# Tuning a nanobody against a Cupriavidus monooxygenase

The target is antibiotic biosynthesis monooxygenase from Cupriavidus sp. SK-4.

Target sequence: MGVNAMPGSGTVIMTTDLRIKENEEQAAIGILDALAASSRAEQGCVSYCYYRAKGDKATYFLLEKWEDKAAFARHRESAHLRSGLDALAALWELPPAFKAWIEA

Starting nanobody, numbered sequentially along the chain: QVQLVESGGGLVQAGGSLRLSCAASGSTSSILTIGWYRQAPGKERELVAAIDLVLGMKYYADSVKGRFTISRDNAKNTVYLQMNSLKPEDTAVYYCAAVTDPGNYAYWGQGTQVTVSS

The two are predicted to dock like this:
Amino acid sequence: MGVNAMPGSGTVIMTTDLRIKENEEQAAIGILDALAASSRAEQGCVSYCYYRAKGDKATYFLLEKWEDKAAFARHRESAHLRSGLDALAALWELPPAFKAWIEA
Amino acid sequence: QVQLVESGGGLVQAGGSLRLSCAASGSTSSILTIGWYRQAPGKERELVAAIDLVLGMKYYADSVKGRFTISRDNAKNTVYLQMNSLKPEDTAVYYCAAVTDPGNYAYWGQGTQVTVSS
Repeated sequence: MGVNAMPGSGTVIMTTDLRIKENEEQAAIGILDALAASSRAEQGCVSYCYYRAKGDKATYFLLEKWEDKAAFARHRESAHLRSGLDALAALWELPPAFKAWIEA
Repeated sequence: QVQLVESGGGLVQAGGSLRLSCAASGSTSSILTIGWYRQAPGKERELVAAIDLVLGMKYYADSVKGRFTISRDNAKNTVYLQMNSLKPEDTAVYYCAAVTDPGNYAYWGQGTQVTVSS
């Protein structure tokens, strides 16, 4: 559990649904692997994982947790995130969907 | 139950500019991301730009970086694509698409034609 950059807030939890073009899955996996490795190395990254949908090679789900809003804000401004998202954008079948969560 | 209507297409000379609009109606509070795609005859549809409405992050295809800008009017449920320094290869039907919560449904507009003459 990290300290929020703004008082009163806790862990940042984000999910991403991602749909990749047919035959671009291996390229997308390479980009996601590199992005996940760089993101896990950031100060304040609690976890950064992605999963492929069972039975569907084109559908991916990302789950990331950050100690606080400041850690997530630094991640959002990082060069590796920008580069990774730019590279993935050429491979998306559908625009990604982001969602924020709070602990229950 | 999201409807998307594109407008702003037309004929323009190379080097010119156009601004496309994607007006959303219906269950617009459920929209998480709006993207612009384009499809030229005989080509696959390709993503041009996208903006997520949760984080405000913007994405651009390499072929349009520095020339196109995606933006959002917070008050009007409208996303814009400002297209500058247009080239003949930008000629296509441009579609907007929305991804909504719950689920990851893609809603598509009917498209607007952009034609860039040399």

Every structure and binding effect here is computed rather than measured.

Variant 1. Does swapping Y to L at position 59 give the target a stronger partner than the starting baseline? Prediction: No, a weaker one. In the binder's CDR2 loop, Y59 rests against target L85 and W92. The variant cannot be placed reliably, so it is only an inference that leucine is too small for this greasy patch.

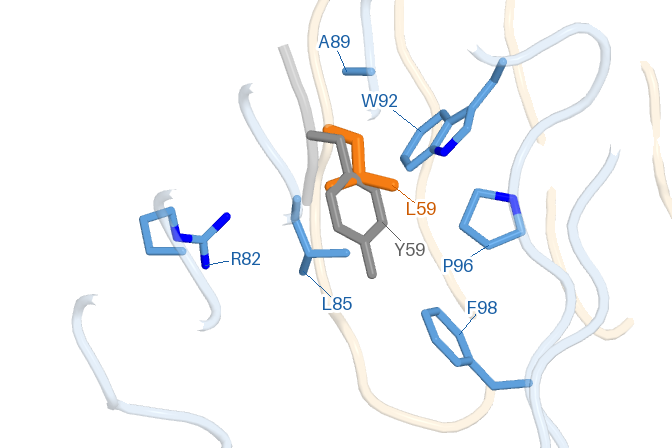
Y to L at position 59 near target L85 and W92, with the old side chain gray, the new one orange and target residues blue. These views use one predicted model apiece and draw its polar contacts as dashes; some don't hold up in repeat predictions, and the text doesn't count them.

Variant 2. N to D at position 104: keep or toss? Prediction: Toss; binding worsens sharply. In CDR3, N104 hydrogen-bonds to target D17. No dependable binding geometry emerges after the swap, but aspartate would plausibly put two negative charges side by side.

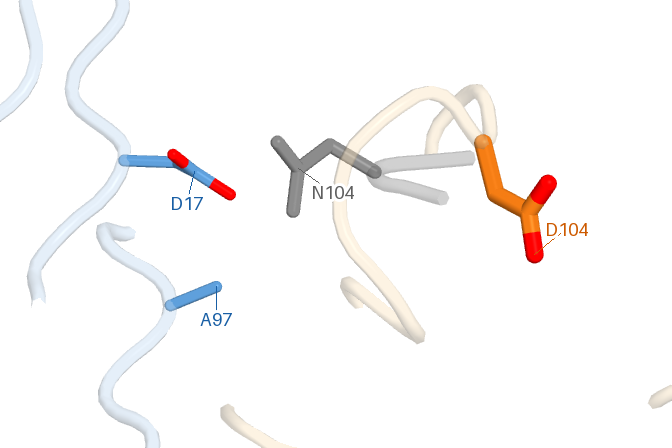
N to D at position 104, laid onto the earlier design's pose beside target D17 and A97.

Variant 3. Does the variant with N to Y at position 104 outperform the baseline at binding? Prediction: Yes, it outperforms, and becomes the baseline. Tyrosine gives up the hydrogen bond to target D17 but lies against both D17 and A97. The broad ring probably gains more by covering surface than the small amide did by bonding.

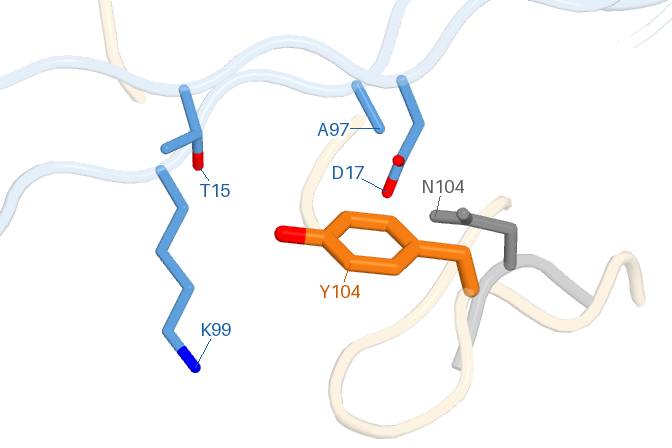
N to Y at position 104, with target D17 and A97.

Variant 4. Do A to T at position 50, L to W at position 55 and Y to L at position 59 together strengthen, weaken or preserve binding? Prediction: They weaken it. In CDR2, T50 only grazes target P95, where alanine sat snugly. Position 55 loses target F98 and its backbone hydrogen bond to R76, while position 59 loses target P96. Framework Y37 also drops its bond to target E93, and no single swap can take the blame.

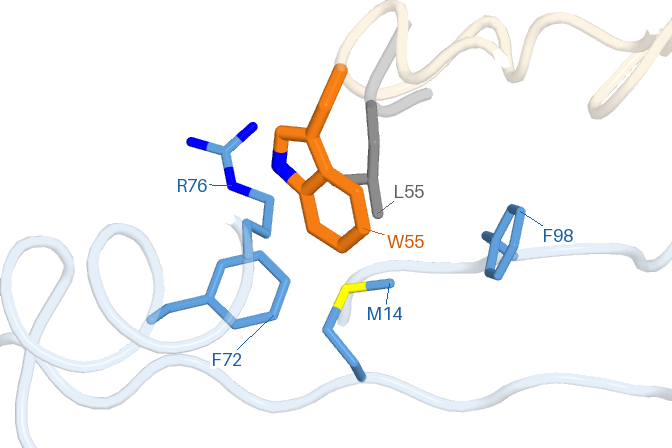
L to W at position 55, with target M14, F72, R76 and F98.

Variant 5. Does binding survive D to S at position 101 intact? Prediction: Yes, and it improves, so serine joins the baseline. In CDR3, D101 forms a salt bridge with target K99, which serine merely brushes. The contacts do not explain the gain, though an exposed salt bridge often barely repays the cost of shedding water.

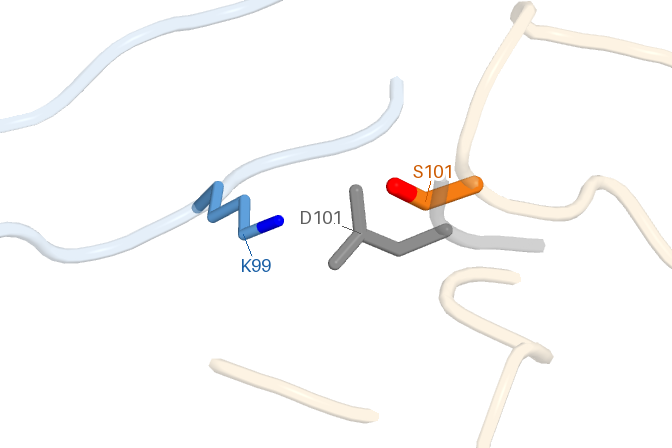
D to S at position 101, beside target K99.

Variant 6. Does M to Y at position 57 improve or worsen binding? Prediction: Neither; it looks neutral, and methionine stays. Both side chains reach from CDR2 to target L85 and F98. Tyrosine also meets target R76, to no apparent benefit.

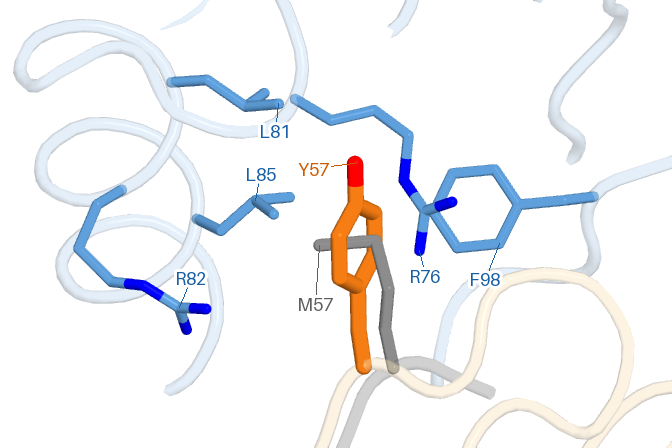
M to Y at position 57, with target R76, L85 and F98.

Variant 7. Do V to L at position 54, Y to F at position 59 and Y to Q at position 105 make a stronger partner than the baseline? Prediction: Yes, a stronger one, and all three carry forward. Binder L54 extends beyond target F98 to K99 and A100. Binder F59 keeps target W92 and P96 and adds L85 and F98. Position 105 in CDR3 makes no lasting contact either way. Fuller nonpolar packing is a likely cause, but the credit belongs to the set.

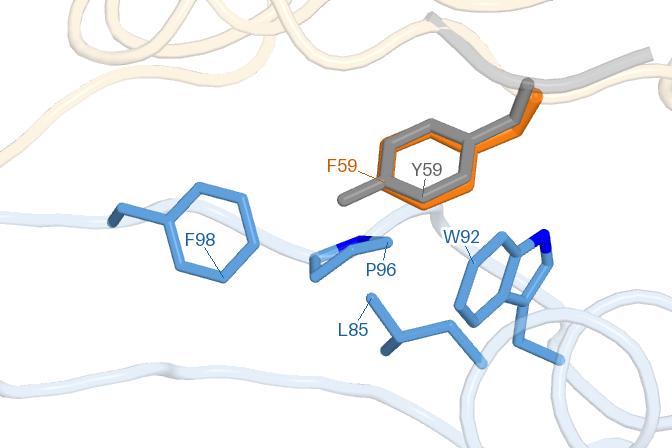
Y to F at position 59, with target L85, W92, P96 and F98.

Variant 8. G to S at position 56, F to Y at position 59 and Y to L at position 104: keep or toss? Prediction: Toss; binding worsens greatly. In the current baseline, Y104 hydrogen-bonds to the target backbone at D17, R19, L94 and P95. Leucine cannot make those bonds and also loses target L94 and A97, which probably contributes. Position 56 stays off the target, and position 59 keeps its partners.

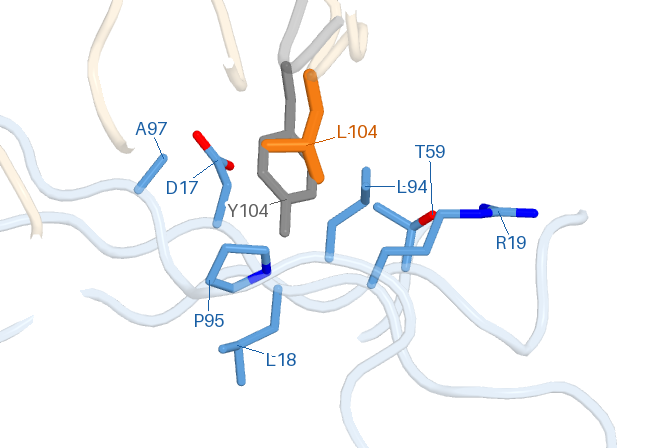
Y to L at position 104, with target D17, R19, L94 and P95.

Variant 9. Does T to I at position 33 outperform the baseline? Prediction: No, it underperforms. In CDR1, T33 touches target P95 and hydrogen-bonds to the backbone of P96. Isoleucine spreads across target P95, P96 and A97 but has no hydroxyl for that bond. Other contacts slip too, including binder Y104's bond to target L94, so the extra bulk seems a poor trade.

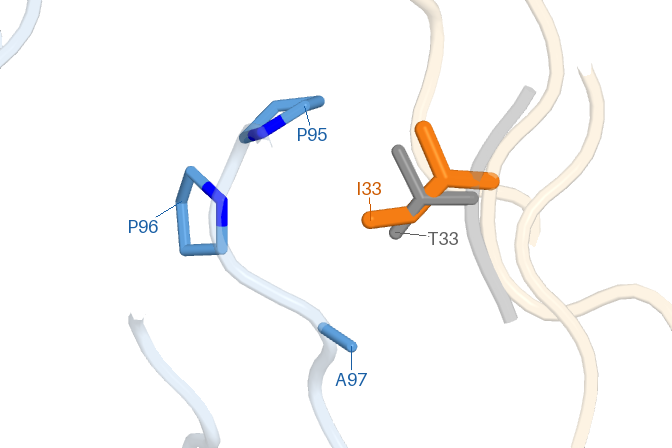
T to I at position 33, with target P95, P96 and A97.

Variant 10. What is the best estimate for L to S at position 53, F to Y at position 59 and Y to R at position 104: stronger, weaker or preserved binding? Prediction: Much weaker. Binder R104 forms a salt bridge with target D17 but abandons tyrosine's other partners, suggesting that charge pairing cannot replace the ring's fit. Position 53 in CDR2 has no stable contact before or after, and position 59 keeps its neighbors, though either swap may contribute.

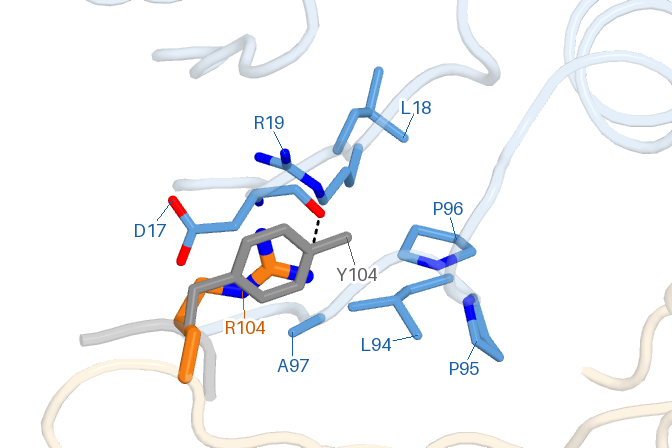
Y to R at position 104, with target D17, R19, L94 and A97.

Variant 11. Does binding survive G to A at position 56? Prediction: Yes, intact, and the baseline keeps glycine. Neither residue engages the target consistently, so this spot in CDR2 appears to have room for a methyl group but no use for it.

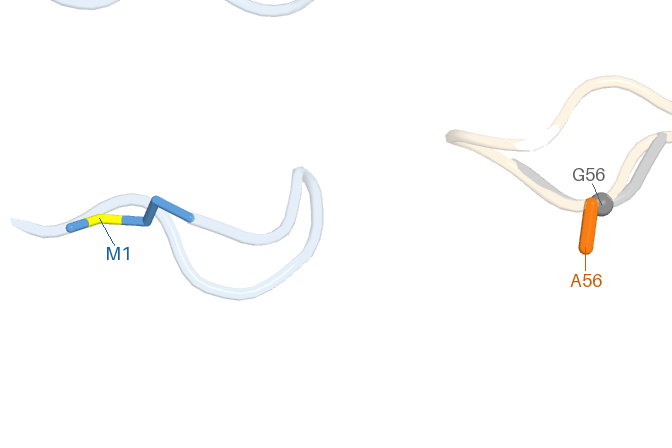
G to A at position 56, with target M1.

Variant 12. Do T to A at position 33, F to Y at position 59 and Y to N at position 104 improve or worsen binding? Prediction: They worsen it. Binder A33 loses the hydrogen bond to target P96, binder Y59 loses target F98, and binder N104 reaches only target D17. Any of these losses could matter, and a new contact between binder V99 and target L94 does not make up for them.

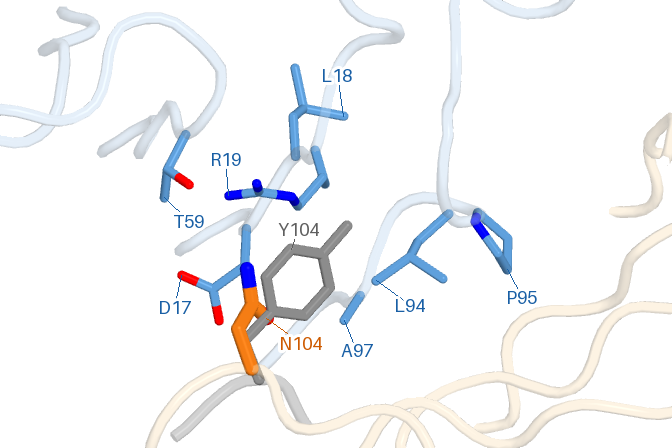
Y to N at position 104, with target D17, R19, L94 and P95.

Variant 13. Does L to Y at position 32 give the target a stronger partner? Prediction: No, an equivalent one, so leucine remains. This CDR1 residue leans on target A97 either way. Tyrosine also reaches target K99, which seems to add little.

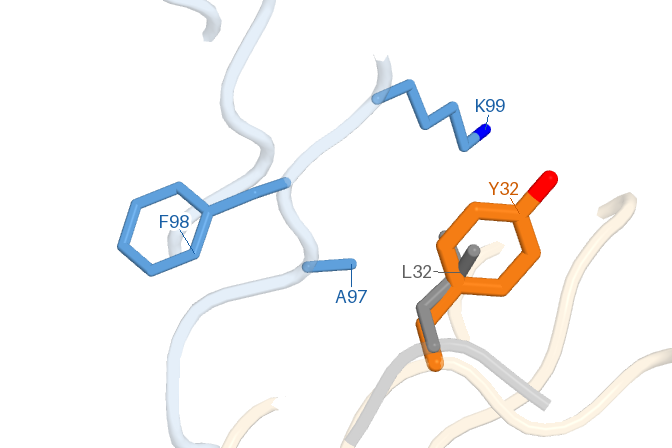
L to Y at position 32, with target A97, F98 and K99.

Variant 14. Y to L at position 104, on its own: keep or toss? Prediction: Toss; binding worsens. Leucine retains target D17, L18 and R19 but loses L94, A97 and the backbone hydrogen bonds. With the swap isolated, the likely lesson is that a greasy side chain alone cannot match tyrosine's reach and hydrogen bonding.

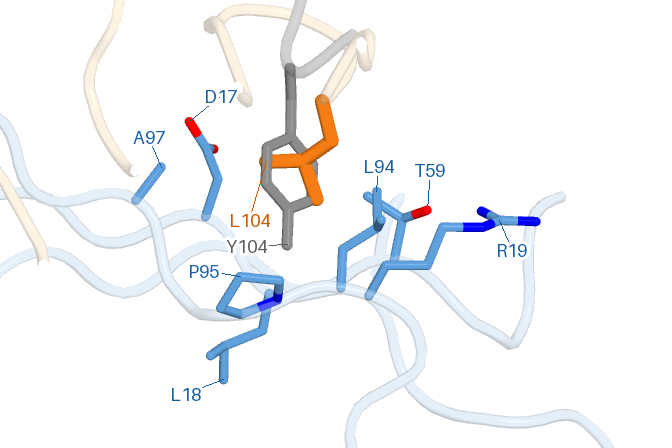
Y to L at position 104, with target D17, L18, R19, L94 and A97.

Variant 15. Does the variant with L to P at position 55 bind better than the baseline? Prediction: No, it underperforms. Binder L55 nestles among target M14, F72, R76 and F98, and its backbone hydrogen-bonds to R76. Proline only touches R76, and neighboring binder L54 lets go of target F98 and K99. The short, rigid ring probably underfills the site and shifts the loop.

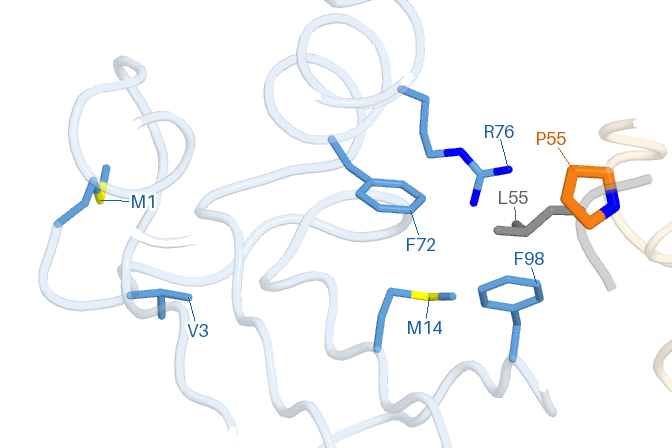
L to P at position 55, with target M14, F72, R76 and F98.

Variant 16. Do L to F at position 32, L to I at position 54 and L to V at position 55 strengthen, weaken or preserve binding? Prediction: They weaken it severely. Binder F32 gains target F98 and K99, but binder I54 only skims F98 and A100. Binder V55 holds target R76 while losing M14, F72 and F98. Side chains that branch close to the backbone may lack the reach needed here, although neither is tested alone.

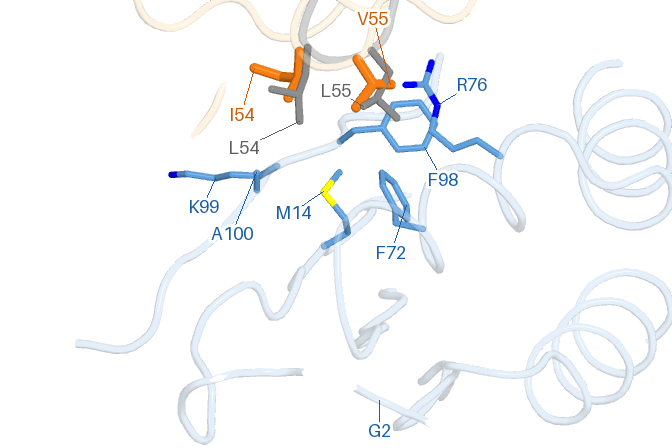
L to V at position 55 and L to I at position 54, with target M14, F72, F98 and A100.

Variant 17. Does binding come through F to W at position 59 intact? Prediction: Yes, intact, with phenylalanine staying in the baseline. Tryptophan keeps target W92, P96 and F98 while losing L85. The patch seems to accept a larger aromatic ring without rewarding it.

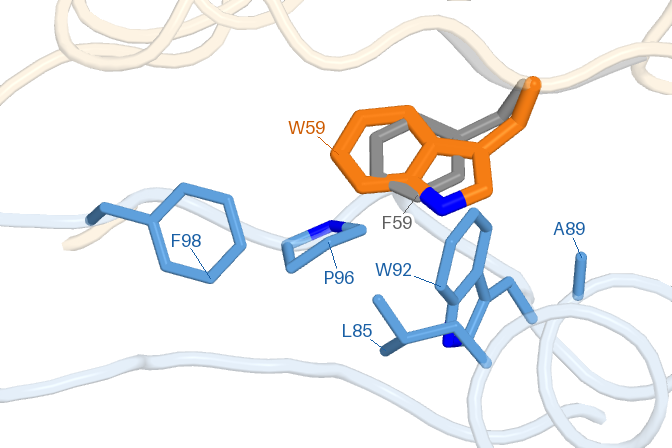
F to W at position 59, with target L85, W92, P96 and F98.

Variant 18. Does G to P at position 56 improve or worsen binding? Prediction: Neither; it looks neutral and is not kept. The backbone of binder P56 gains a hydrogen bond to target R76. Meanwhile binder L55 loses target M14 and binder M57 loses target F98, so the effects may cancel.

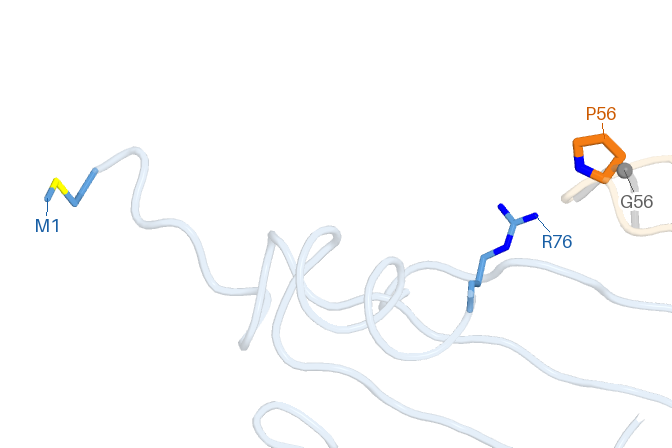
G to P at position 56, with target M1 and R76.

Variant 19. Do L to F at position 54, F to Q at position 59 and V to A at position 99 make a stronger partner than the baseline? Prediction: No, a far weaker one. The variant has no trustworthy placement, so its contacts cannot explain the drop. Possible causes are crowding near target F98, a polar group facing target W92, and lost packing between CDR3's V99 and target P95.

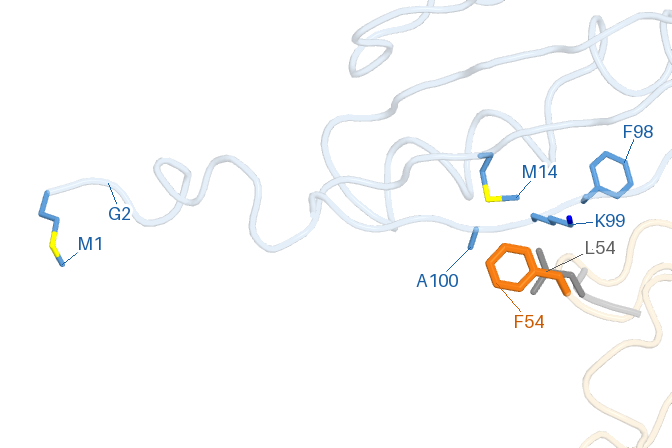
L to F at position 54, with target F98, K99 and A100.

The best design overall is variant 7, predicted to bind far better than the start, with moderate confidence in its modelled interface. It carries V to L at position 54, Y to F at position 59, D to S at position 101, N to Y at position 104 and Y to Q at position 105.

Final sequence: QVQLVESGGGLVQAGGSLRLSCAASGSTSSILTIGWYRQAPGKERELVAAIDLLLGMKFYADSVKGRFTISRDNAKNTVYLQMNSLKPEDTAVYYCAAVTSPGYQAYWGQGTQVTVSS

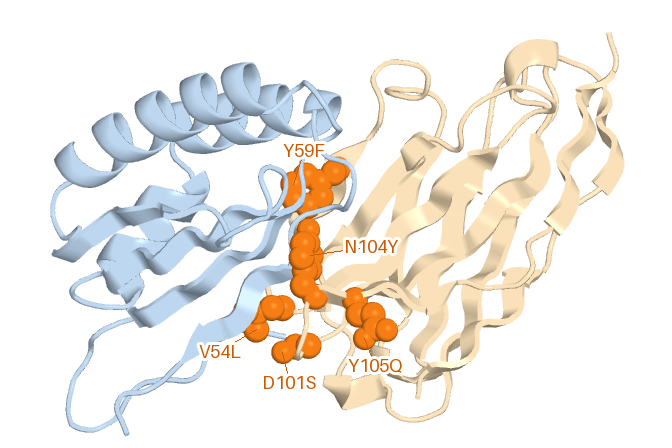
The final complex, with the target pale blue, the binder pale orange and side chains that differ from the start as orange spheres.

For this target, the predictions favor a nonpolar CDR2 face gathered around target F98. That means leucine at binder position 54, leucine at 55 reaching target M14 and F72, and an aromatic ring at 59, phenylalanine or tryptophan, against target W92. They also favor side chains that both pack and hydrogen-bond to the target's backbone: threonine at binder position 33 and tyrosine at 104. Serine is preferred over aspartate at 101, and in the final model it hydrogen-bonds to target K99.

Binder positions 32, 56 and 57 tolerate the single swaps tried, without predicted gain. The predictions discourage replacing binder T33 or L55, removing the ring at 59, and trading Y104 for a smaller or charged residue.